# Fitting a nanobody to the helices and loops of YdaS

How does a binder grip a surface where small greasy side chains lie among charges, amides and exposed backbone? It has to cover the nonpolar patches without stranding polar groups away from water. That is the problem posed by this site on YdaS, the antitoxin of the YdaST toxin-antitoxin system of Gammaproteobacteria.

Our target sequence is: MKNNQRETIKKAIDVVGTQNDLAKAIGVSQQMISKLLNNPEFPISSKTAVAIEQATNGKVTRKDLRPDERLKND

Our starting nanobody is: QVQLQESGGGLVQPGGSLRLSCAASGTDSRLLFAGWYRQAPGKERELVASINSIGFLIYAESVEGRFTISRDNVKNTLYLQMNSLKPEDTAMYYCRDLDTGSWGQGTQVTVSS

This is the structural model for those sequences.
């Protein structure tokens, strides 16, 4: 679970091309992509998760990126 | 066994227009998740535009408002309409099927006065 964010973000990059390609596709800086890769505990916003899901055609989903979201406020 | 063939490139003056086409052949490609990439001499390849299976569109900031990606699901053909072309748009343009990872062979676009 803890290492899933780095591998999940790497998968999104591989689908789109490069880190820069993914950053442009979802409207964030390349530095933000690097932060998500290097800090697996850094939370991914709902907006970013949806953008990645759309940019990867569902190959990487919101649930892949925010696995604890469904447990929120439990 | 996916074969992607780009066409429509050429030499055009600044401000001009070109329409690129990418035809898919083979049983594995329907271009439902597909995009256009470009590579200028001495630069890294970059995403220009993509379309996903439900029609969600992505454009690089440098081309937004000038380029339009579209898809014909009957012909299995991906298009890139390029308007208001600039010298910095000069590059080899590649079609990519993002489901299979397959690349076309490329079509050259040259914008020069």
């Amino acid at each position: 679970m803890k290492n899933n964010q780095r591998e999940t973000i790497k998968k999104a990059i591989d689908v789109v091309g490069t880190q820069n390609d993914l950053a442009k596709a979802i409207g964030v800086s390349q530095q933000m992509i690097s932060k998500l890769l290097n800090n697996p505990e850094f939370p991914i916003s709902s907006k970013t998760a949806v953008a990645i899901e759309q940019a990867t055609n569902g190959k990487v989903t919101r649930k892949d990126l925010r696995p604890d979201e469904r447990l929120k406020n439990d | 066994q996916v074969q992607l063939q780009e066409s429509g490139g050429g030499l055009v003056q600044p401000g001009g227009s070109l329409r690129l086409s990418c035809a898919a052949s083979g049983t594995d490609s329907r271009l439902l998740f597909a995009g256009w990439y470009r590579q200028a001499p001495g630069k890294e390849r970059e995403l220009v535009a993509s379309i996903n299976s439900i029609g969600f569109l992505i454009y690089a900031e440098s081309v937004e408002g000038r380029f339009t990606i579209s898809r014909d699901n009957v012909k299995n053909t991906l298009y890139l309409q390029m308007n208001s072309l600039k010298p910095e748009d000069t590059a080899m343009y590649y079609c990519r099927d993002l489901d299979t990872g397959s690349w076309g062979q490329g079509t050259q676009v040259t914008v020069s006065s």

All the structures and binding effects here come from computer prediction, with no laboratory measurement behind them. Numbering runs sequentially along each chain, without an antibody scheme.

At the start, the binder's Phe33, in CDR1, rests against target Val15, Ala55, Thr56, Asn57 and Lys59. CDR2 meets target Ala25, Gln54, Ala55 and Asn57, while CDR3 and the framework add hydrogen bonds and salt bridges. We compare each mutant with the template, the best design so far. Substitutions always refer to the binder.

## p.Leu32Lys/p.Phe56Arg

This mutant is predicted to bind far worse, and no reliable complex emerges. Leu32 in CDR1 has no steady target contact, while Phe56 in CDR2 lies against target Gln54. Both become positively charged, and we cannot separate their effects here.

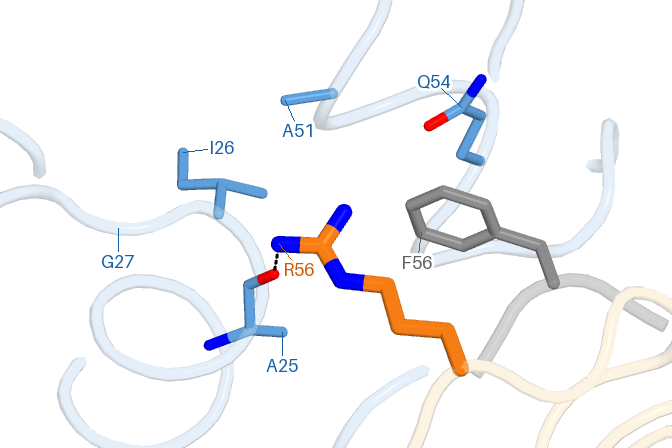
The p.Phe56Arg substitution near target Ala25 and Gln54, with the old side chain gray, the new one orange and target residues blue. Only one of the repeated predictions is pictured each time, with dashes for its possible hydrogen bonds; the discussion ignores those that don't recur across predictions.

## p.Phe56Arg

Alone, this substitution makes the modelled interaction weaker. Arginine keeps the contact with target Gln54 and adds a hydrogen bond to it. Perhaps that bond, competing with water, does not repay the loss of a rigid ring.

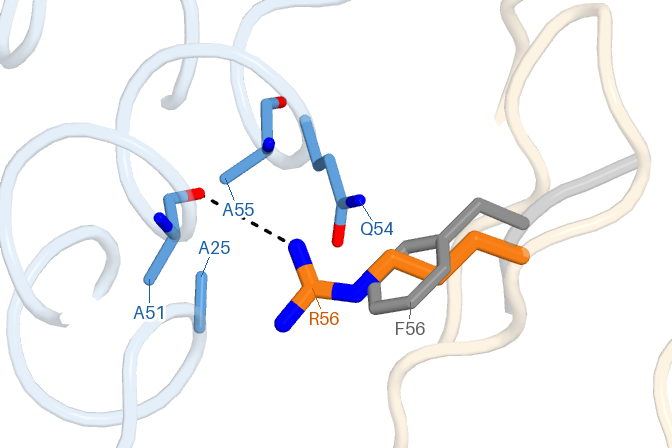
Here p.Phe56Arg appears beside target Gln54 and Ala55.

## p.Ile58Asn

Predicted binding is greatly reduced. Ile58, in CDR2, covers target Ala25 and Ala55, and with asparagine the placement becomes uncertain. Alanine methyl groups offer an amide no hydrogen bonds, which probably explains the loss.

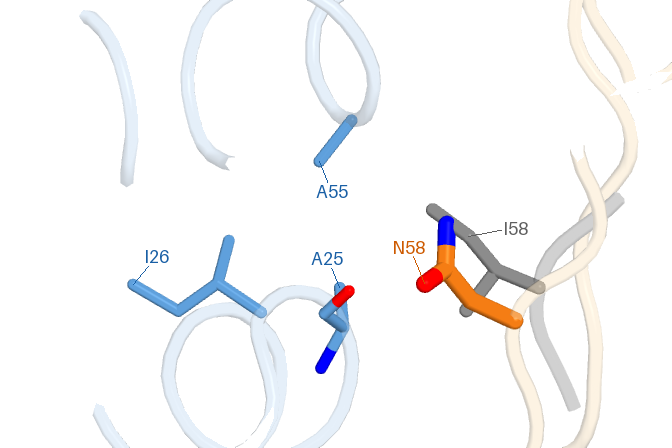
A view of p.Ile58Asn with target Ala25, Ile26 and Ala55.

## p.Phe33Ser

This substitution is predicted to be very harmful. The ring spans target Val15, Ala55, Thr56, Asn57 and Lys59. Serine is presumably too small to fill that space, and the mutant finds no dependable position.

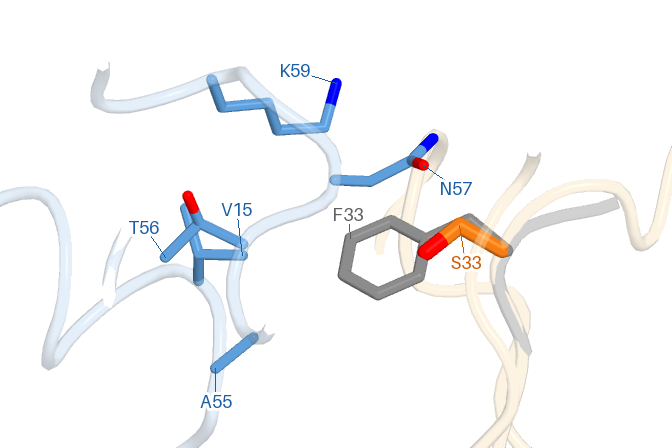
The p.Phe33Ser mutant overlaid on the template's pose, near target Val15, Thr56 and Asn57.

## p.Phe56Arg/p.Ile58Trp

The modelled interaction gets much weaker. Both CDR2 side chains grow, at positions facing target Gln54, Ala25 and Ala55. With no trustworthy structure, we cannot tell how they would fit.

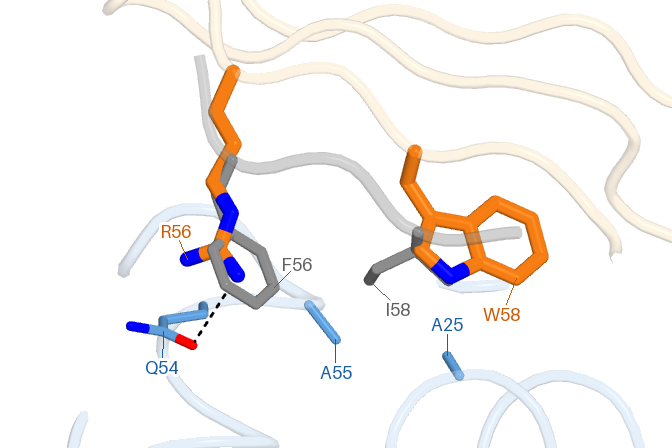
The p.Phe56Arg/p.Ile58Trp pair beside target Ala25, Gln54 and Ala55.

## p.Leu98Ile

The mutant is predicted to bind much worse, with its docking unresolved. Leu98, in CDR3, only grazes target Val15 and Lys59, so contacts explain little. Branching closer to the backbone might disturb the loop.

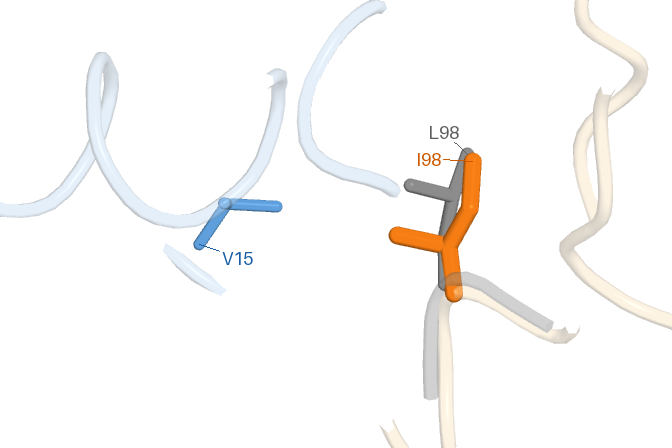
A close-up of p.Leu98Ile with target Val15.

## p.Phe33His/p.Ser53Asp

Predicted binding is sharply reduced, and no convincing arrangement remains. Histidine puts a smaller, polar ring where Phe33 meets target Val15. Aspartate adds charge where Ser53, in CDR2, hydrogen-bonds to target Asn57. Either could be responsible.

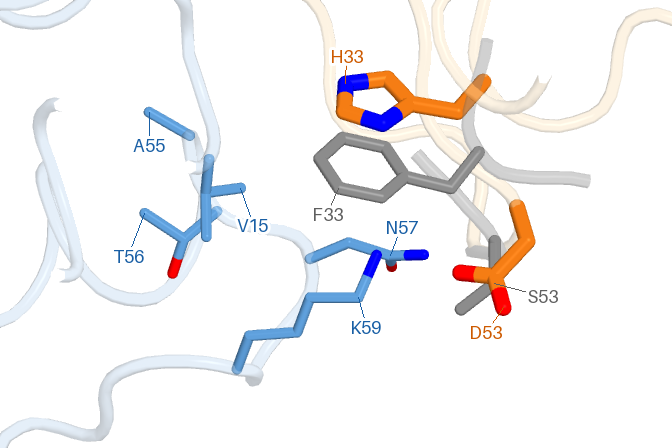
The p.Phe33His/p.Ser53Asp pair with target Val15, Asn57 and Lys59.

## p.Leu98Phe

This change is predicted to be strongly harmful. Leucine's light touch on target Val15 and Lys59 gives way to an unsettled complex. Since isoleucine and phenylalanine are both nonpolar, shape seems to matter here.

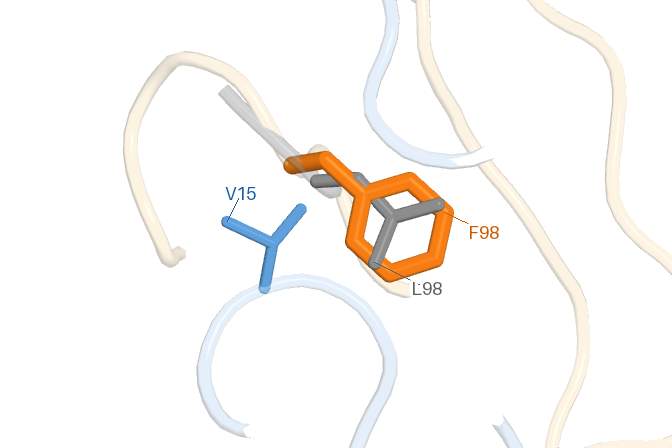
Here p.Leu98Phe is drawn with target Val15.

## p.Phe33Leu/p.Ile58Val

The pair is predicted to bind far worse, without a credible binding mode. Both side chains stay nonpolar but shrink, plausibly leaving gaps over target Val15, Ala25 and Ala55.

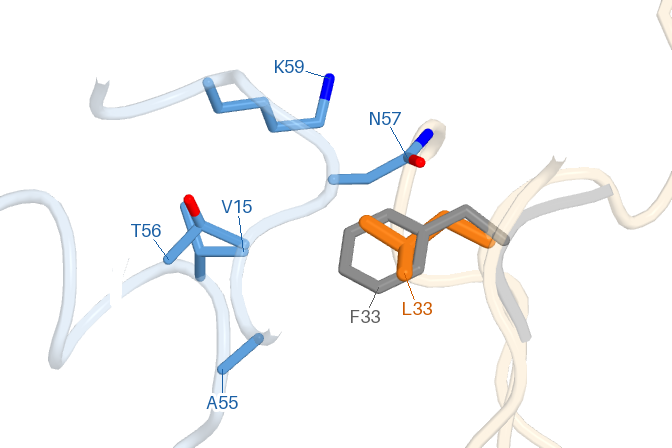
The p.Phe33Leu substitution, superimposed on the template's pose, near target Val15 and Ala55.

## p.Phe56Arg/p.Leu98Met

Predicted binding is improved. Arg56 again touches and hydrogen-bonds to target Gln54. Met98 brushes target Val15 and Lys59, as leucine does, and also reaches Val16.

Because arginine alone loses ground, the comparison points to methionine, at least alongside Arg56. Its flexible, unbranched chain may settle more easily here, though such light contacts are a thin explanation. Both substitutions enter the template.

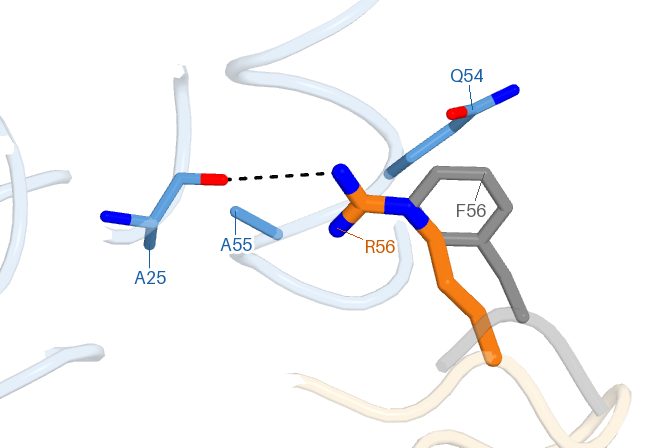
A view of p.Phe56Arg with target Ala25, Gln54 and Ala55.

## p.Phe33Trp

The modelled interaction becomes far weaker and the complex poorly defined. In this template, Phe33 sits against target Val15, Thr56, Asn57 and Lys59. Tryptophan may be too large for a space that serine underfills.

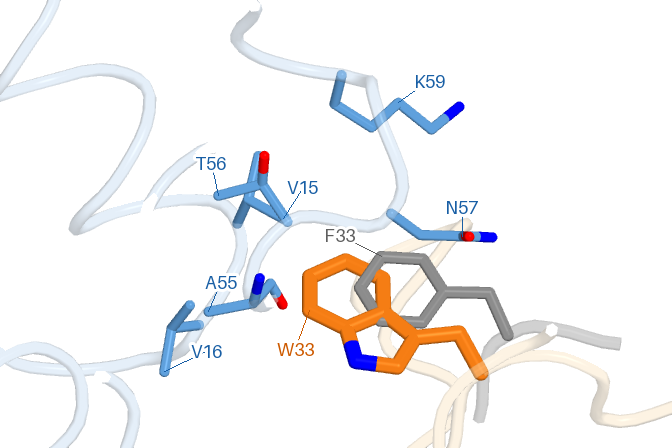
The p.Phe33Trp substitution among target Val15, Thr56, Asn57 and Lys59.

## p.Phe33Leu/p.Ile58Val

On the updated template, this pair is predicted to bind worse. This time we have a structure to read. Leu33 keeps target Thr56 and Asn57 but loses Val15 and Lys59, while Val58 keeps Ala25 but loses Ala55. Shorter reach is the likely cost, though we cannot divide it between them.

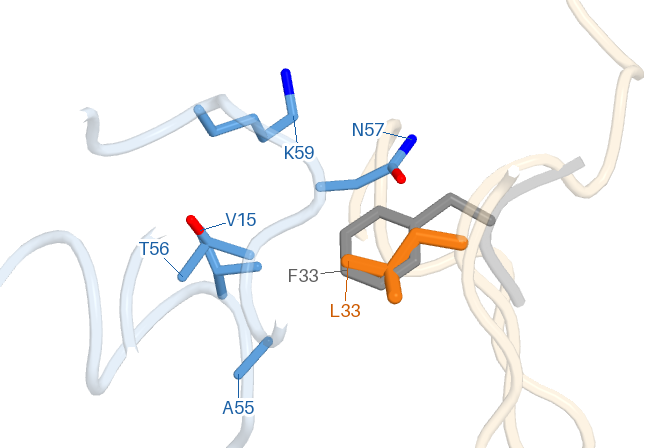
A close-up of p.Phe33Leu with target Val15, Thr56 and Asn57.

## p.Arg56Asn/p.Met98Glu

Together these are predicted to be very harmful, leaving the binder's position in doubt. Asparagine may be too short to reach target Gln54 as arginine does. Glutamate brings charge toward the target's nonpolar Val15 and Val16, and nearby Lys59 evidently does not rescue the pair.

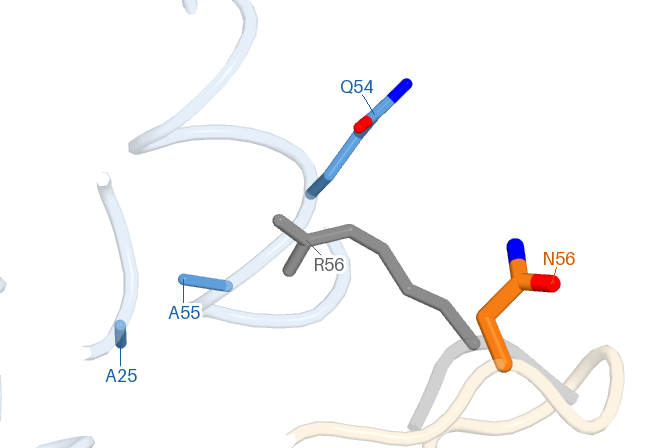
The p.Arg56Asn substitution laid over the template's pose, beside target Gln54.

## p.Ile58Trp

The modelled interaction gets stronger. Tryptophan keeps target Ala25 and trades Ala55 for Lys24, whose long hydrocarbon stem can suit a broad ring. The gain comes despite Phe33 losing target Lys59, and the binder's Asn52 losing its hydrogen bond to the Gln54 backbone.

Recall that Arg56 and Trp58 fare badly together when position 98 is leucine. Methionine is the only difference, so context matters. Trp58 joins the template.

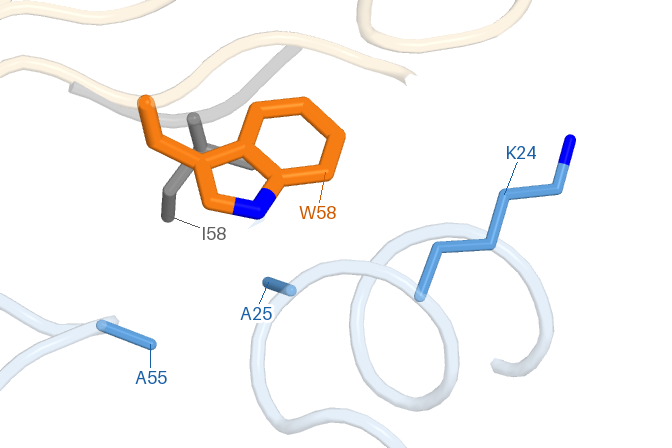
Here p.Ile58Trp is shown with target Lys24, Ala25 and Ala55.

## p.Ser53Arg/p.Arg96Ile

This mutant is predicted to bind much worse and has no well-defined position. Ser53 hydrogen-bonds to target Asn57, and Arg96, in CDR3, to the backbone of target Asp14 and Val15. Isoleucine's side chain cannot donate such bonds, and arginine may crowd Asn57. Neither effect is isolated.

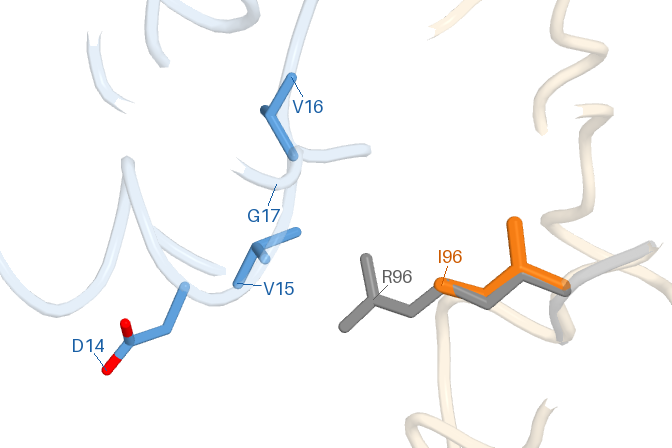
The p.Arg96Ile substitution, placed on the template's pose, near target Asp14 and Val15.

## p.Ser29Phe/p.Ile54Asn

The pair is predicted to be helpful. Neither position 29 in CDR1 nor position 54 in CDR2 contacts the target steadily, before or after. However, Asn52 regains its hydrogen bond to the target Gln54 backbone. An indirect effect on loop shape is possible, but we cannot credit either substitution alone. Both are carried forward.

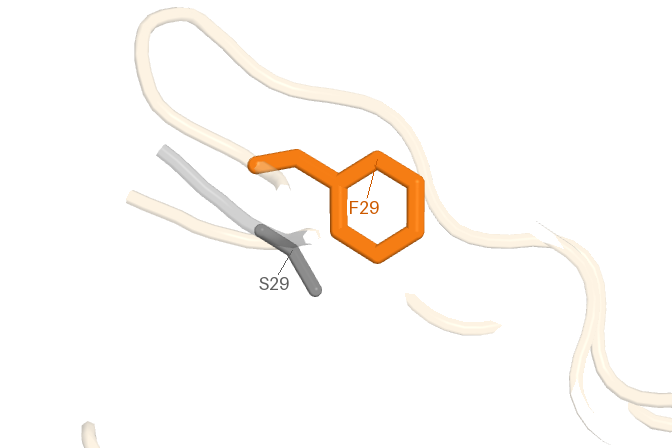
A close-up of p.Ser29Phe, with no target residue near enough to draw.

## p.Asn52Tyr/p.Met98Asp

The modelled interaction gets far weaker, and no stable placement appears. Asn52, in CDR2, hydrogen-bonds to the backbone of target Gln54 and leans on Asn57, where tyrosine may be too bulky. Aspartate, like glutamate, puts charge near target Val15 and Val16. Either or both could be to blame.

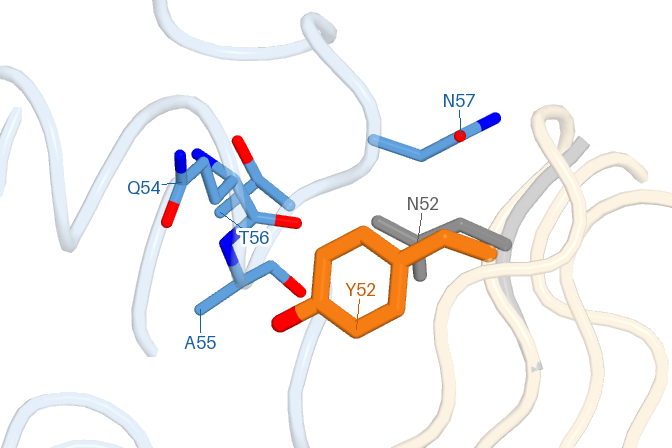
The p.Asn52Tyr substitution, set onto the template's pose, near target Gln54 and Asn57.

## p.Ser53Gly

Predicted binding is reduced. Ser53 hydrogen-bonds to target Asn57 through both backbone and side chain, whereas glycine only skims it. Removing the hydroxyl, and perhaps loosening the loop, would account for that.

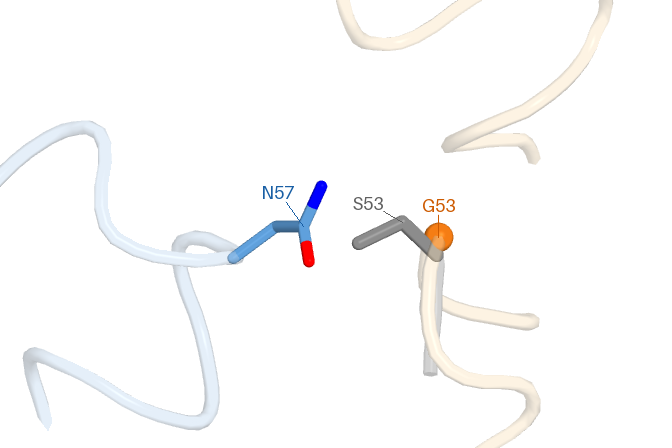
A view of p.Ser53Gly with target Asn57.

## p.Arg30Lys

Predicted binding is essentially unchanged. Neither side chain at this CDR1 position contacts the target steadily, and the positive charge is preserved. The template keeps arginine.

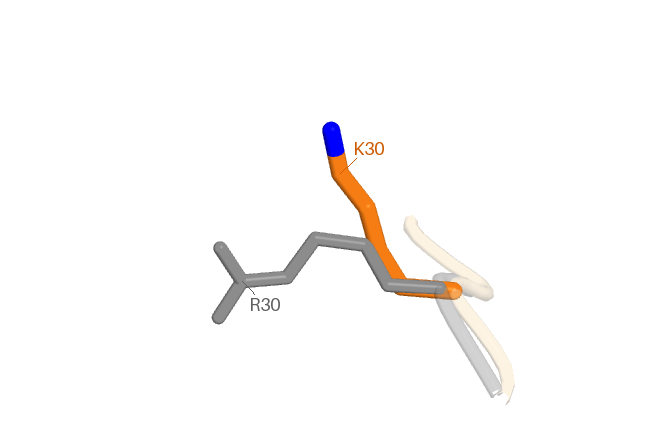
A close-up of p.Arg30Lys, with no target residue close enough to show.

## The resulting design

The best design carries p.Ser29Phe/p.Ile54Asn/p.Phe56Arg/p.Ile58Trp/p.Leu98Met. It is predicted to bind far better than the start, with a confidently modelled interface.

Its sequence is: QVQLQESGGGLVQPGGSLRLSCAASGTDFRLLFAGWYRQAPGKERELVASINSNGRLWYAESVEGRFTISRDNVKNTLYLQMNSLKPEDTAMYYCRDMDTGSWGQGTQVTVSS

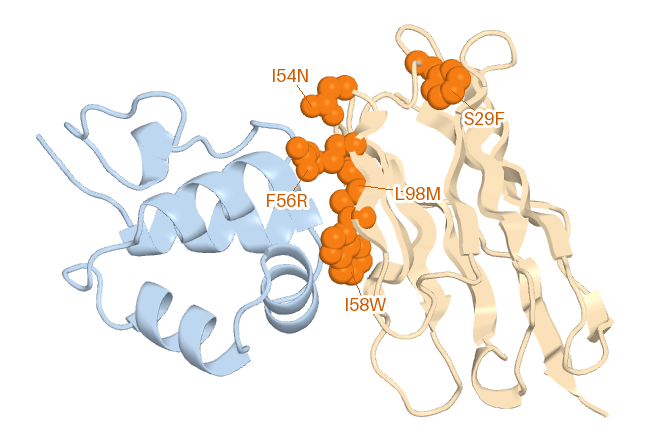
The whole final complex, with the target pale blue, the binder pale orange and side chains that differ from the start as orange spheres.

So what does this target want? The predictions favor phenylalanine at binder position 33, covering target Val15, Thr56 and Asn57. At 58 they favor a large nonpolar side chain over target Ala25, with tryptophan also reaching Lys24. Tryptophan helps in the template with Met98, where a flexible, uncharged chain seems preferred. Arg56 lies against target Gln54, but is no gain on its own.

They also favor keeping the polar contacts: compact Asn52 and Ser53 against target Gln54 and Asn57, and Arg96 against the backbone of Asp14 and Val15. Other contacts persist but are untested. Binder Tyr37 hydrogen-bonds to the target Val16 backbone and Leu47 to Asp21, while Glu46 and Asp99 form salt bridges with target Lys24 and Lys59.

Finally, the predictions argue against resizing position 33, placing a small polar group at 58, stripping the hydroxyl from 53, or putting isoleucine or phenylalanine at 98. Acids at 98 and bulky residues at 52 or 53 also look unfavorable, although we see them only in paired substitutions.